# A nanobody against an Acinetobacter blue-light sensor

The target is an Acinetobacter protein of the BLUF family, sensors of blue light that use FAD.

Target sequence: MGNTLTRLCYASQTVKEENAIRQDLMDILTEAVNFNQRHQVYGVLYYGGGKFFQCLEGDSEIVNPLFYEKITKDPRHTGVELLDLTEISDVKFGQWHMKYAPYDKAMLGFFNDRGISEFDPFILQEQGLEDFISYLLKV

Starting nanobody: QVQLQESGGGLVQAGGSLRLSCAASGNIRNLYSIGWYRQAPGKEREFVAGIEFLRIKYADSVKGRFTISRDNAKNTVYLQMNSLKPEDTAVYYCAASRRVGSWDYWGQGTQVTVSS

The predicted pose of the binder on its target:
């Protein structure tokens, strides 16, 4: 569907532990900034506690193959779970950013209010995804 | 938790058609994969047809005879089975997952019997 805009969100687990993942994170940042800027992909990638959360918005003909052909096959993470795939009328994120979840205390409060002591994006498939996205769009 | 309920199985003569339905509870828009497996008596469960992140796949034994389709508004996946053969006799299971590379949710199955 040419010119269809989509929002795609997923959660995953890192392969490397926190003390060994820094180079992977720097490589991901460099690759993602390059690709996303060139292809007008917006959103956010959170890393923390051995987990990733990413929300991507853009042209479905760019975002869908990016997810299926590249993200799901990336050896730097595993356990990829789709959280949202929705047609959208306009892009809501202004840029694409990578963020370290433990530094976002308000976002951690979102999980704490739900009885979860740390960043755990996998619970979003069951509850709170829309509220979480709304939170992300305000910051 | 996604619950899957199959329907539409039954007895049909060779050369006939059946349409199986899989109704899902919960939100199916975020299912990475959804599809059909079957198991004949004494055999292992085998893949039949599926939708993996917007891509349709078929087992070689059913290509050209079976068609999978999806109605997101009704939270339902269909398997149209044409030109049925006695070899298609099996319990047909709906399966799905949010997780890449796995099949986490399974229905109870529906029997399809193709007589000669």
């Amino acid at each position: 569907m040419g010119n269809t805009l989509t929002r795609l969100c997923y959660a995953s687990q890192t392969v490397k532990e926190e003390n060994a993942i820094r180079q992977d994170l720097m490589d991901i940042l460099t690759e993602a900034v390059n690709f996303n800027q060139r292809h007008q992909v917006y959103g956010v990638l959170y890393y923390g506690g051995g987990k990733f959360f990413q929300c991507l918005e853009g042209d479905s003909e760019i975002v869908n193959p990016l997810f299926y052909e590249k993200i799901t096959k990336d050896p730097r993470h595993t356990g990829v779970e789709l959280l949202d795939l929705t047609e959208i009328s306009d892009v809501k994120f202004g840029q694409w950013h990578m963020k370290y979840a433990p530094y976002d205390k308000a976002m951690l409060g979102f999980f704490n209010d739900r009885g979860i002591s740390e960043f755990d994006p996998f619970i979003l498939q069951e509850q709170g995804l829309e509220d979480f996205i709304s939170y992300l769009l305000k910051v | 938790q996604v619950q899957l309920q199959e329907s539409g199985g039954g007895l049909v003569q060779a050369g006939g058609s059946l349409r199986l339905s899989c109704a899902a509870s919960g939100n199916i828009r975020n299912l990475y994969s959804i599809g059909w497996y079957r198991q004949a008596p004494g055999k292992e469960r085998e893949f039949v047809a599926g939708i993996e992140f917007l891509r349709i796949k078929y087992a070689d034994s059913v290509k050209g005879r079976f068609t999978i389709s999806r109605d997101n508004a009704k939270n339902t996946v269909y398997l149209q089975m044409n030109s049925l053969k006695p070899e298609d006799t099996a319990v047909y299971y709906c399966a799905a997952s949010r997780r890449v590379g796995s099949w986490d949710y399974w229905g109870q199955g529906t029997q399809v019997t193709v007589s000669s």

The site pairs a helix, carrying target N64, F67, Y68 and T72, with a stretch running from V80 into the strand E81 to T86. Target L8 and Q125 lie nearby. Numbering is sequential along each chain, not by an antibody scheme.

All structures and outcomes here are predictions from a structural model, unverified by experiment. Each variant is compared with its parent, the best design so far. Replacements are always in the binder.

## Between helix and strand

The first variant is Y32F/R98H. Binder Y32, in CDR1, rests against target F67 and Y68, while R98, in CDR3, touches target Q125 and forms a backbone-to-backbone hydrogen bond with L82. Following these replacements, predicted binding is greatly reduced. No reliable pose emerges, so contacts cannot explain the loss.

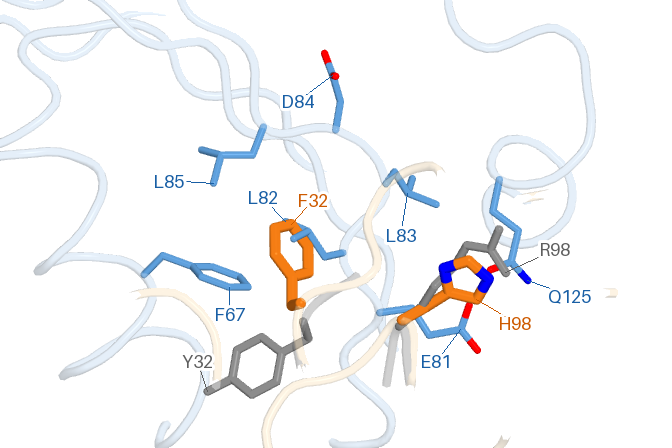
Y32F/R98H on the parent's pose near target F67, L82 and Q125, with old side chains gray, new ones orange and target residues blue. Throughout, dashed lines are the polar contacts of just the one model drawn; the discussion ignores those that don't recur across predictions.

Next comes F53I/R99N. Binder F53, in CDR2, nestles among target L8, N64, F67, Y68, L82 and L85, and R99 lies against target E81. The predicted binding outlook is strongly negative. The model again cannot place the binder confidently. Isoleucine may fill this largely hydrophobic pocket poorly, though R99N could also be responsible.

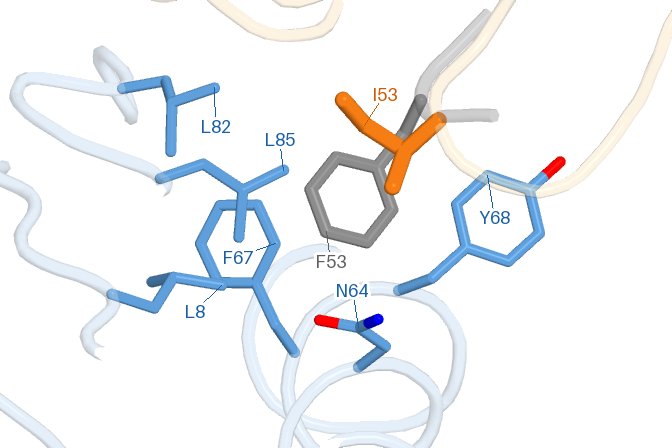
F53I on the parent's pose, among target L8, N64, F67, Y68, L82 and L85.

Y32F/F53Y/R98H changes the ring beside target F67 and Y68, the ring in the pocket, and the arginine beside target Q125. With these replacements, the modelled complex seems more tightly bound, and this variant becomes the parent. Y53 keeps the pocket contacts and adds a hydrogen bond to target N64. F32 retains its neighbours, and H98 also reaches target E81. Binder N27 and N30 gain hydrogen bonds to target Q125 and L82 respectively, while L54 leaves target L85.

Only F53Y separates this design from the first variant, so it makes the difference in this background. Its hydroxyl plausibly anchors the ring at the pocket's polar edge.

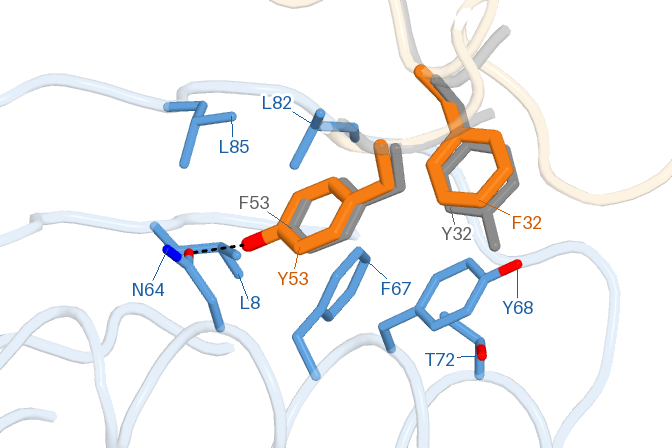
F53Y and Y32F beside target N64, F67, Y68, L82 and L85.

## Around target Y68 and Q125

In R55Y/S102T, binder R55 starts out against target Y68, with a salt bridge to E69, and S102 has no steady target contact. Relative to the parent, the pair is predicted to benefit binding, and it is carried forward. Y55 gives up the salt bridge but stays against Y68, while T102 makes no lasting contact. Binder L54 regains target L85, and N30 loses its bond to target L82. Aromatic packing may be worth more here than an exposed charge pair, although R55Y is not tested alone.

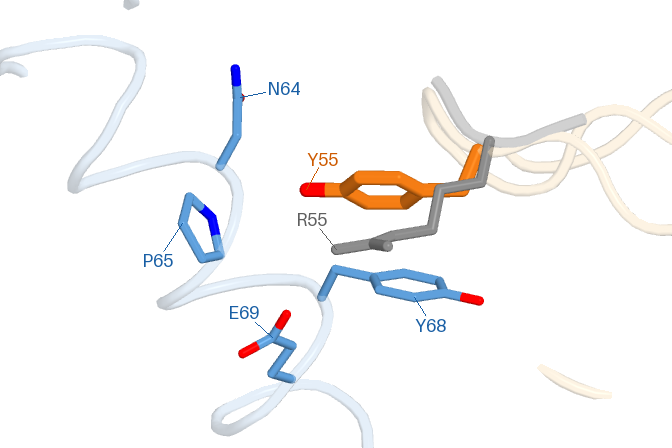
R55Y beside target N64, P65, Y68 and E69.

Y53F/Y55R/H98R restores three starting residues. In the parent, Y53 bonds to target N64, Y55 meets Y68, and H98 contacts E81, L82 and Q125. Basically, the combination pushes predicted binding sharply downward. The E69 salt bridge returns and R98 bonds to target Q125, but the N64 bond disappears. Binder N27 also loses its bond to the Q125 backbone, and N30 leaves target L82. The added polar contacts apparently do not compensate.

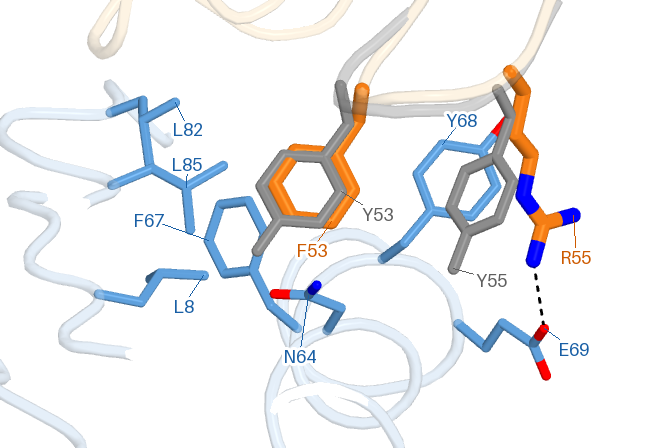
Y53F and Y55R near target N64, F67, Y68 and E69.

Y55R/H98R changes the same neighbours of target Y68 and Q125 while keeping Y53. Following this pair, computed binding is much reduced. R55 and R98 form salt bridges with target E69 and E126, yet binder N27 and N30 lose hydrogen bonds to the target backbone at Q125 and L83. The loss therefore does not require removing the Y53 hydroxyl. Long, flexible arginines may seat the loops less well than rings do.

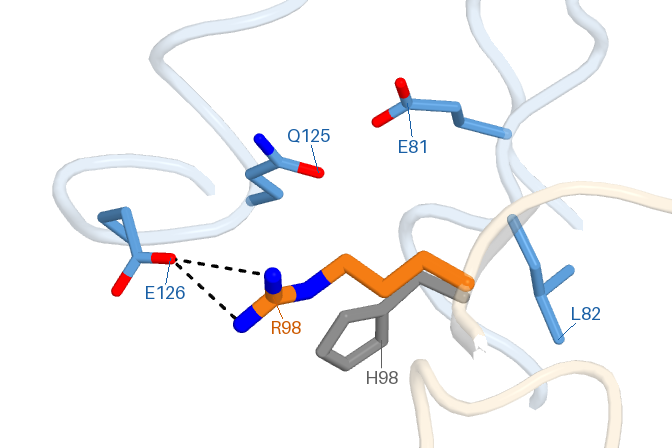
H98R near target E81, L82, Q125 and E126.

## CDR1 and CDR2 across the site

N30A/E52Q/Y53F alters three hydrogen-bonding residues. Binder N30 touches target L82 and L83 and bonds to the L83 backbone, E52 bonds to target Y68, and Y53 to N64. The computed binding outlook is very unfavorable. No trustworthy pose is found. Removing or changing several directional contacts together may leave too little to orient the binder.

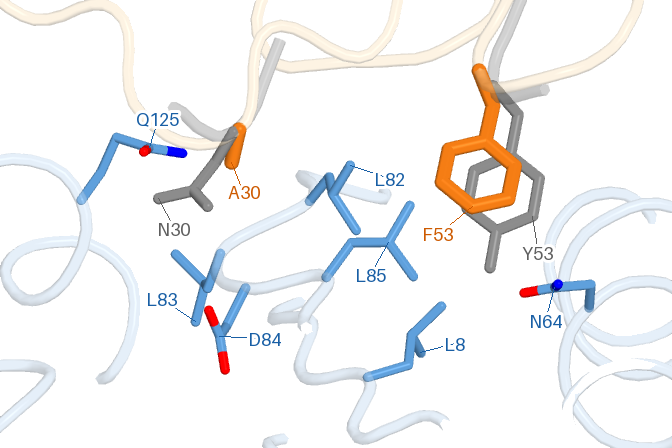
Y53F and N30A on the parent's pose, near target N64, L82, L83 and L85.

N30M/F32M replaces that asparagine on the target strand and the ring against target F67 and Y68. With both methionines, the complex is predicted to be far more loosely bound. Its placement is uncertain. Methionine offers neither an amide nor a flat ring, and either absence could matter.

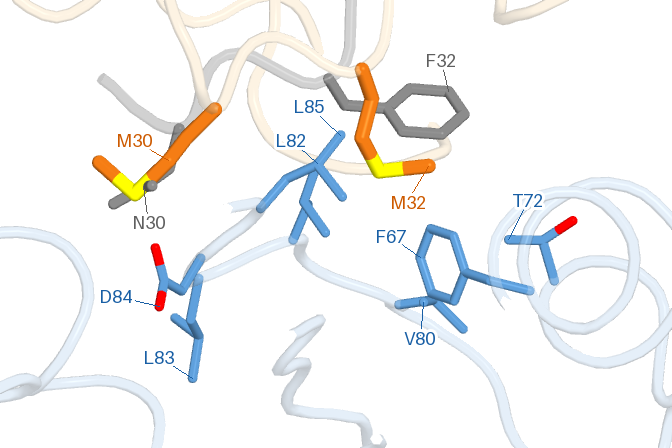
N30M and F32M near target F67, T72, L82 and L83.

F32Y/Y55F adds a hydroxyl to the ring beside target F67 and Y68 and removes one from the other ring touching Y68. The pair is expected to be highly detrimental to binding relative to the parent. The binder adopts a different pose: Y32 meets target L29, V33, H97 and M98, and F55 meets target R22, L25 and M26. Since Y32 occupies the original site in the starting design, simple crowding by its hydroxyl is a doubtful explanation.

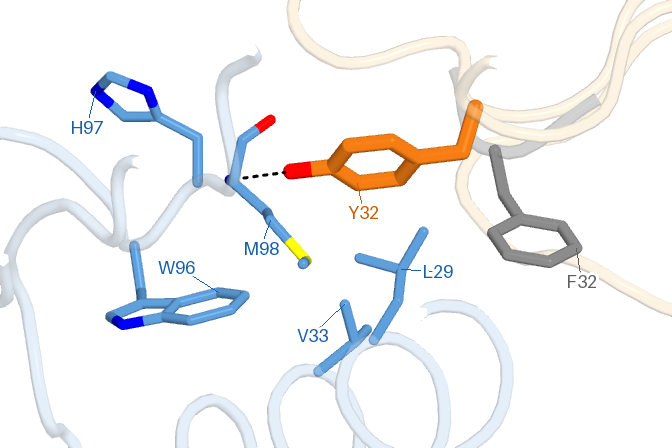
F32Y near target L29, V33, H97 and M98, with the parent laid onto the new pose.

In R29G/F32N/Y53K, binder R29 begins with a salt bridge to target D84, F32 lies against the helix, and Y53 fills the pocket. In short, these replacements drive predicted binding steeply downward. The model settles on no dependable arrangement. Losing two rings and putting a charge into a hydrophobic pocket would probably be costly, as might the flexibility of glycine.

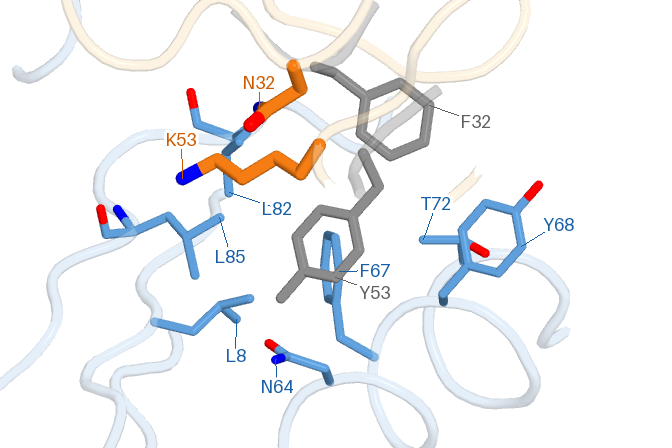
Y53K and F32N on the parent's pose, near target N64, F67, Y68 and L82.

## The margins of the loops

L31M/I56P changes binder L31, which only grazes target L82, and I56, which has no persistent target contact. Following these replacements, predicted binding is enhanced, and the variant becomes the parent. M31 and P56 remain just as peripheral. Binder F32 gains target T72, while N27 loses its bond to the target Q125 backbone and N30 leaves L82. These contacts do not readily explain the gain. Proline may stiffen CDR2, or methionine may adjust CDR1.

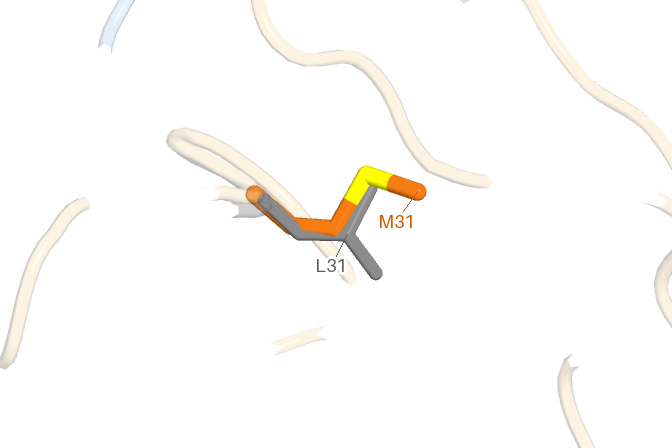
L31M, with no target residue close enough to be drawn.

## Along the strand and pocket rim

L54Y/Y55R/H98R involves binder L54, which spans target N64 and L85, along with Y55 at target Y68 and H98 at L82 and Q125. The modelled outlook for binding is strongly negative. Y54 trades L85 for Y68, binder R55 and R99 form salt bridges with target E69 and E81, and binder N30 loses a hydrogen bond to target Q125. The arginine pair accompanies a large loss once again, so L54Y cannot be judged separately.

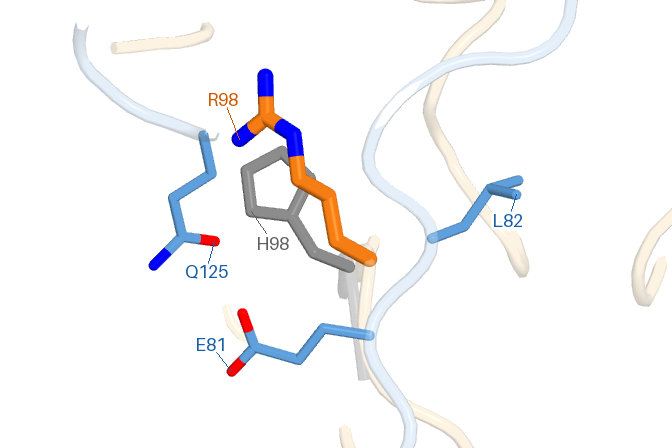
H98R beside target E81, L82 and Q125.

R29M/L54I changes two neighbours of target L85. Binder R29 also forms the D84 salt bridge, and L54 also touches target N64. With this pair, the modelled complex seems more loosely bound. M29 only brushes target L82 and L85, and I54 keeps N64 alone. The lost charge pair and thinner cover over L85 are both plausible causes.

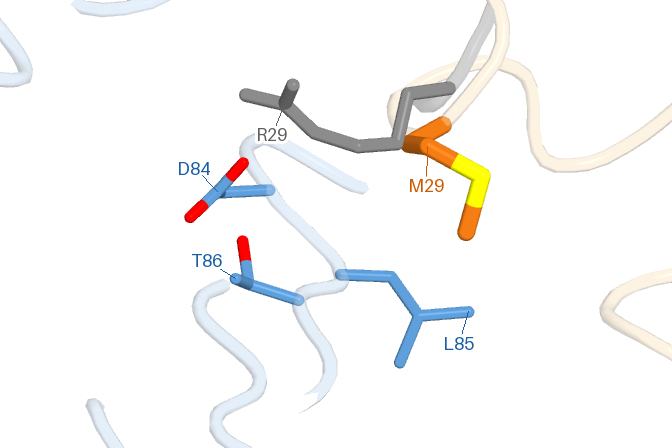
R29M near target D84, L85 and T86.

L54F/R99A enlarges the residue between target N64 and L85 and shortens the one against E81. It is predicted to be very detrimental to binding compared with the parent. F54 keeps both neighbours, but A99 scarcely reaches target V80 and E81, and binder F32 loses target T72. Weaker support from CDR3 may be responsible, though the bulkier F54 could contribute.

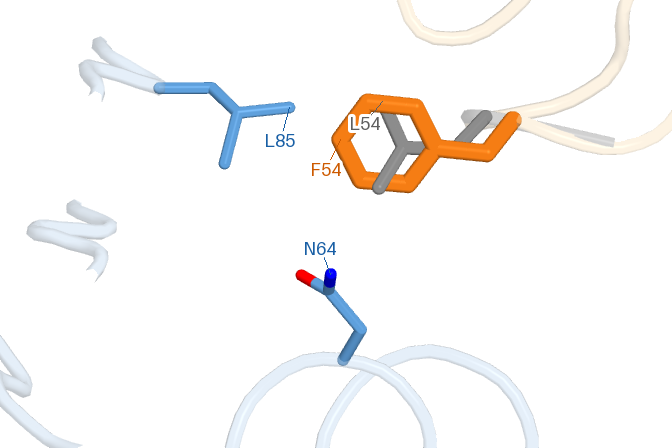
L54F beside target N64 and L85.

Y53F/H98L removes the hydroxyl bonded to target N64 and the histidine contacting L82 and Q125. Basically, this pushes computed binding far downward. The pose shifts, bringing F53 against target L25, M98, K99 and Y100. Binder L98 has no stable contact, and N30 loses target L83 and Q125. The polar groups on the two original rings may help specify where the binder sits.

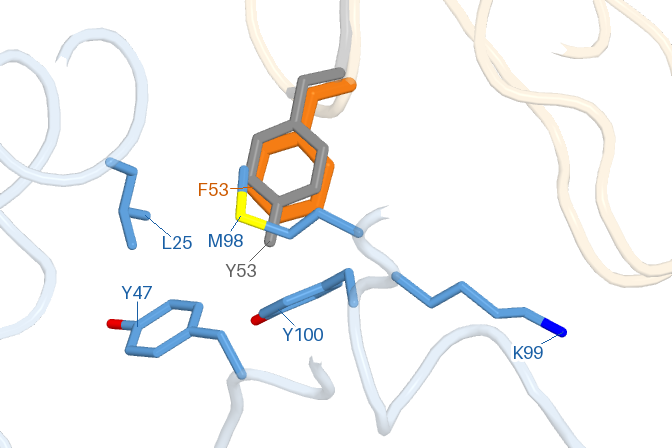
Y53F near target L25, M98, K99 and Y100, with the parent laid onto the new pose.

## The interface as a whole

The best design carries L31M/Y32F/F53Y/R55Y/I56P/R98H/S102T. Its predicted binding is far better than the starting nanobody's, and its interface is modelled with confidence.

Final sequence: QVQLQESGGGLVQAGGSLRLSCAASGNIRNMFSIGWYRQAPGKEREFVAGIEYLYPKYADSVKGRFTISRDNAKNTVYLQMNSLKPEDTAVYYCAASHRVGTWDYWGQGTQVTVSS

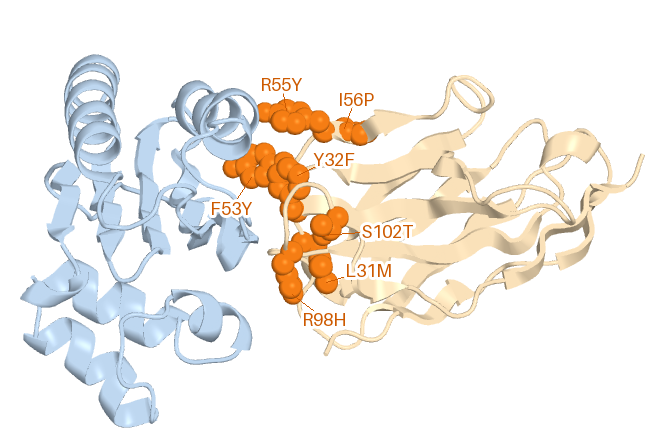
The final complex, with the target pale blue, the binder pale orange and side chains that differ from the start as orange spheres.

The predictions favor tyrosine at binder position 53, filling the hydrophobic pocket and bonding to target N64. Around it, they favor F32 and Y55 against the helix, E52 bonded to target Y68, and L54 spanning target N64 and L85.

Along the strand, the favored design holds H98 and V100 in backbone hydrogen bonds with target L82 and V80. It keeps a positive R29 at target D84, a long R99 beside E81, and the small polar N30 between L83 and Q125. M31 and P56 may help indirectly.

The predictions disfavor variants that remove the rings at binder positions 32 or 53, shorten R99, or restore arginine at both 55 and 98, despite the salt bridges on offer. Because replacements come in groups, most single-position preferences remain inferences, with Y53 the best supported.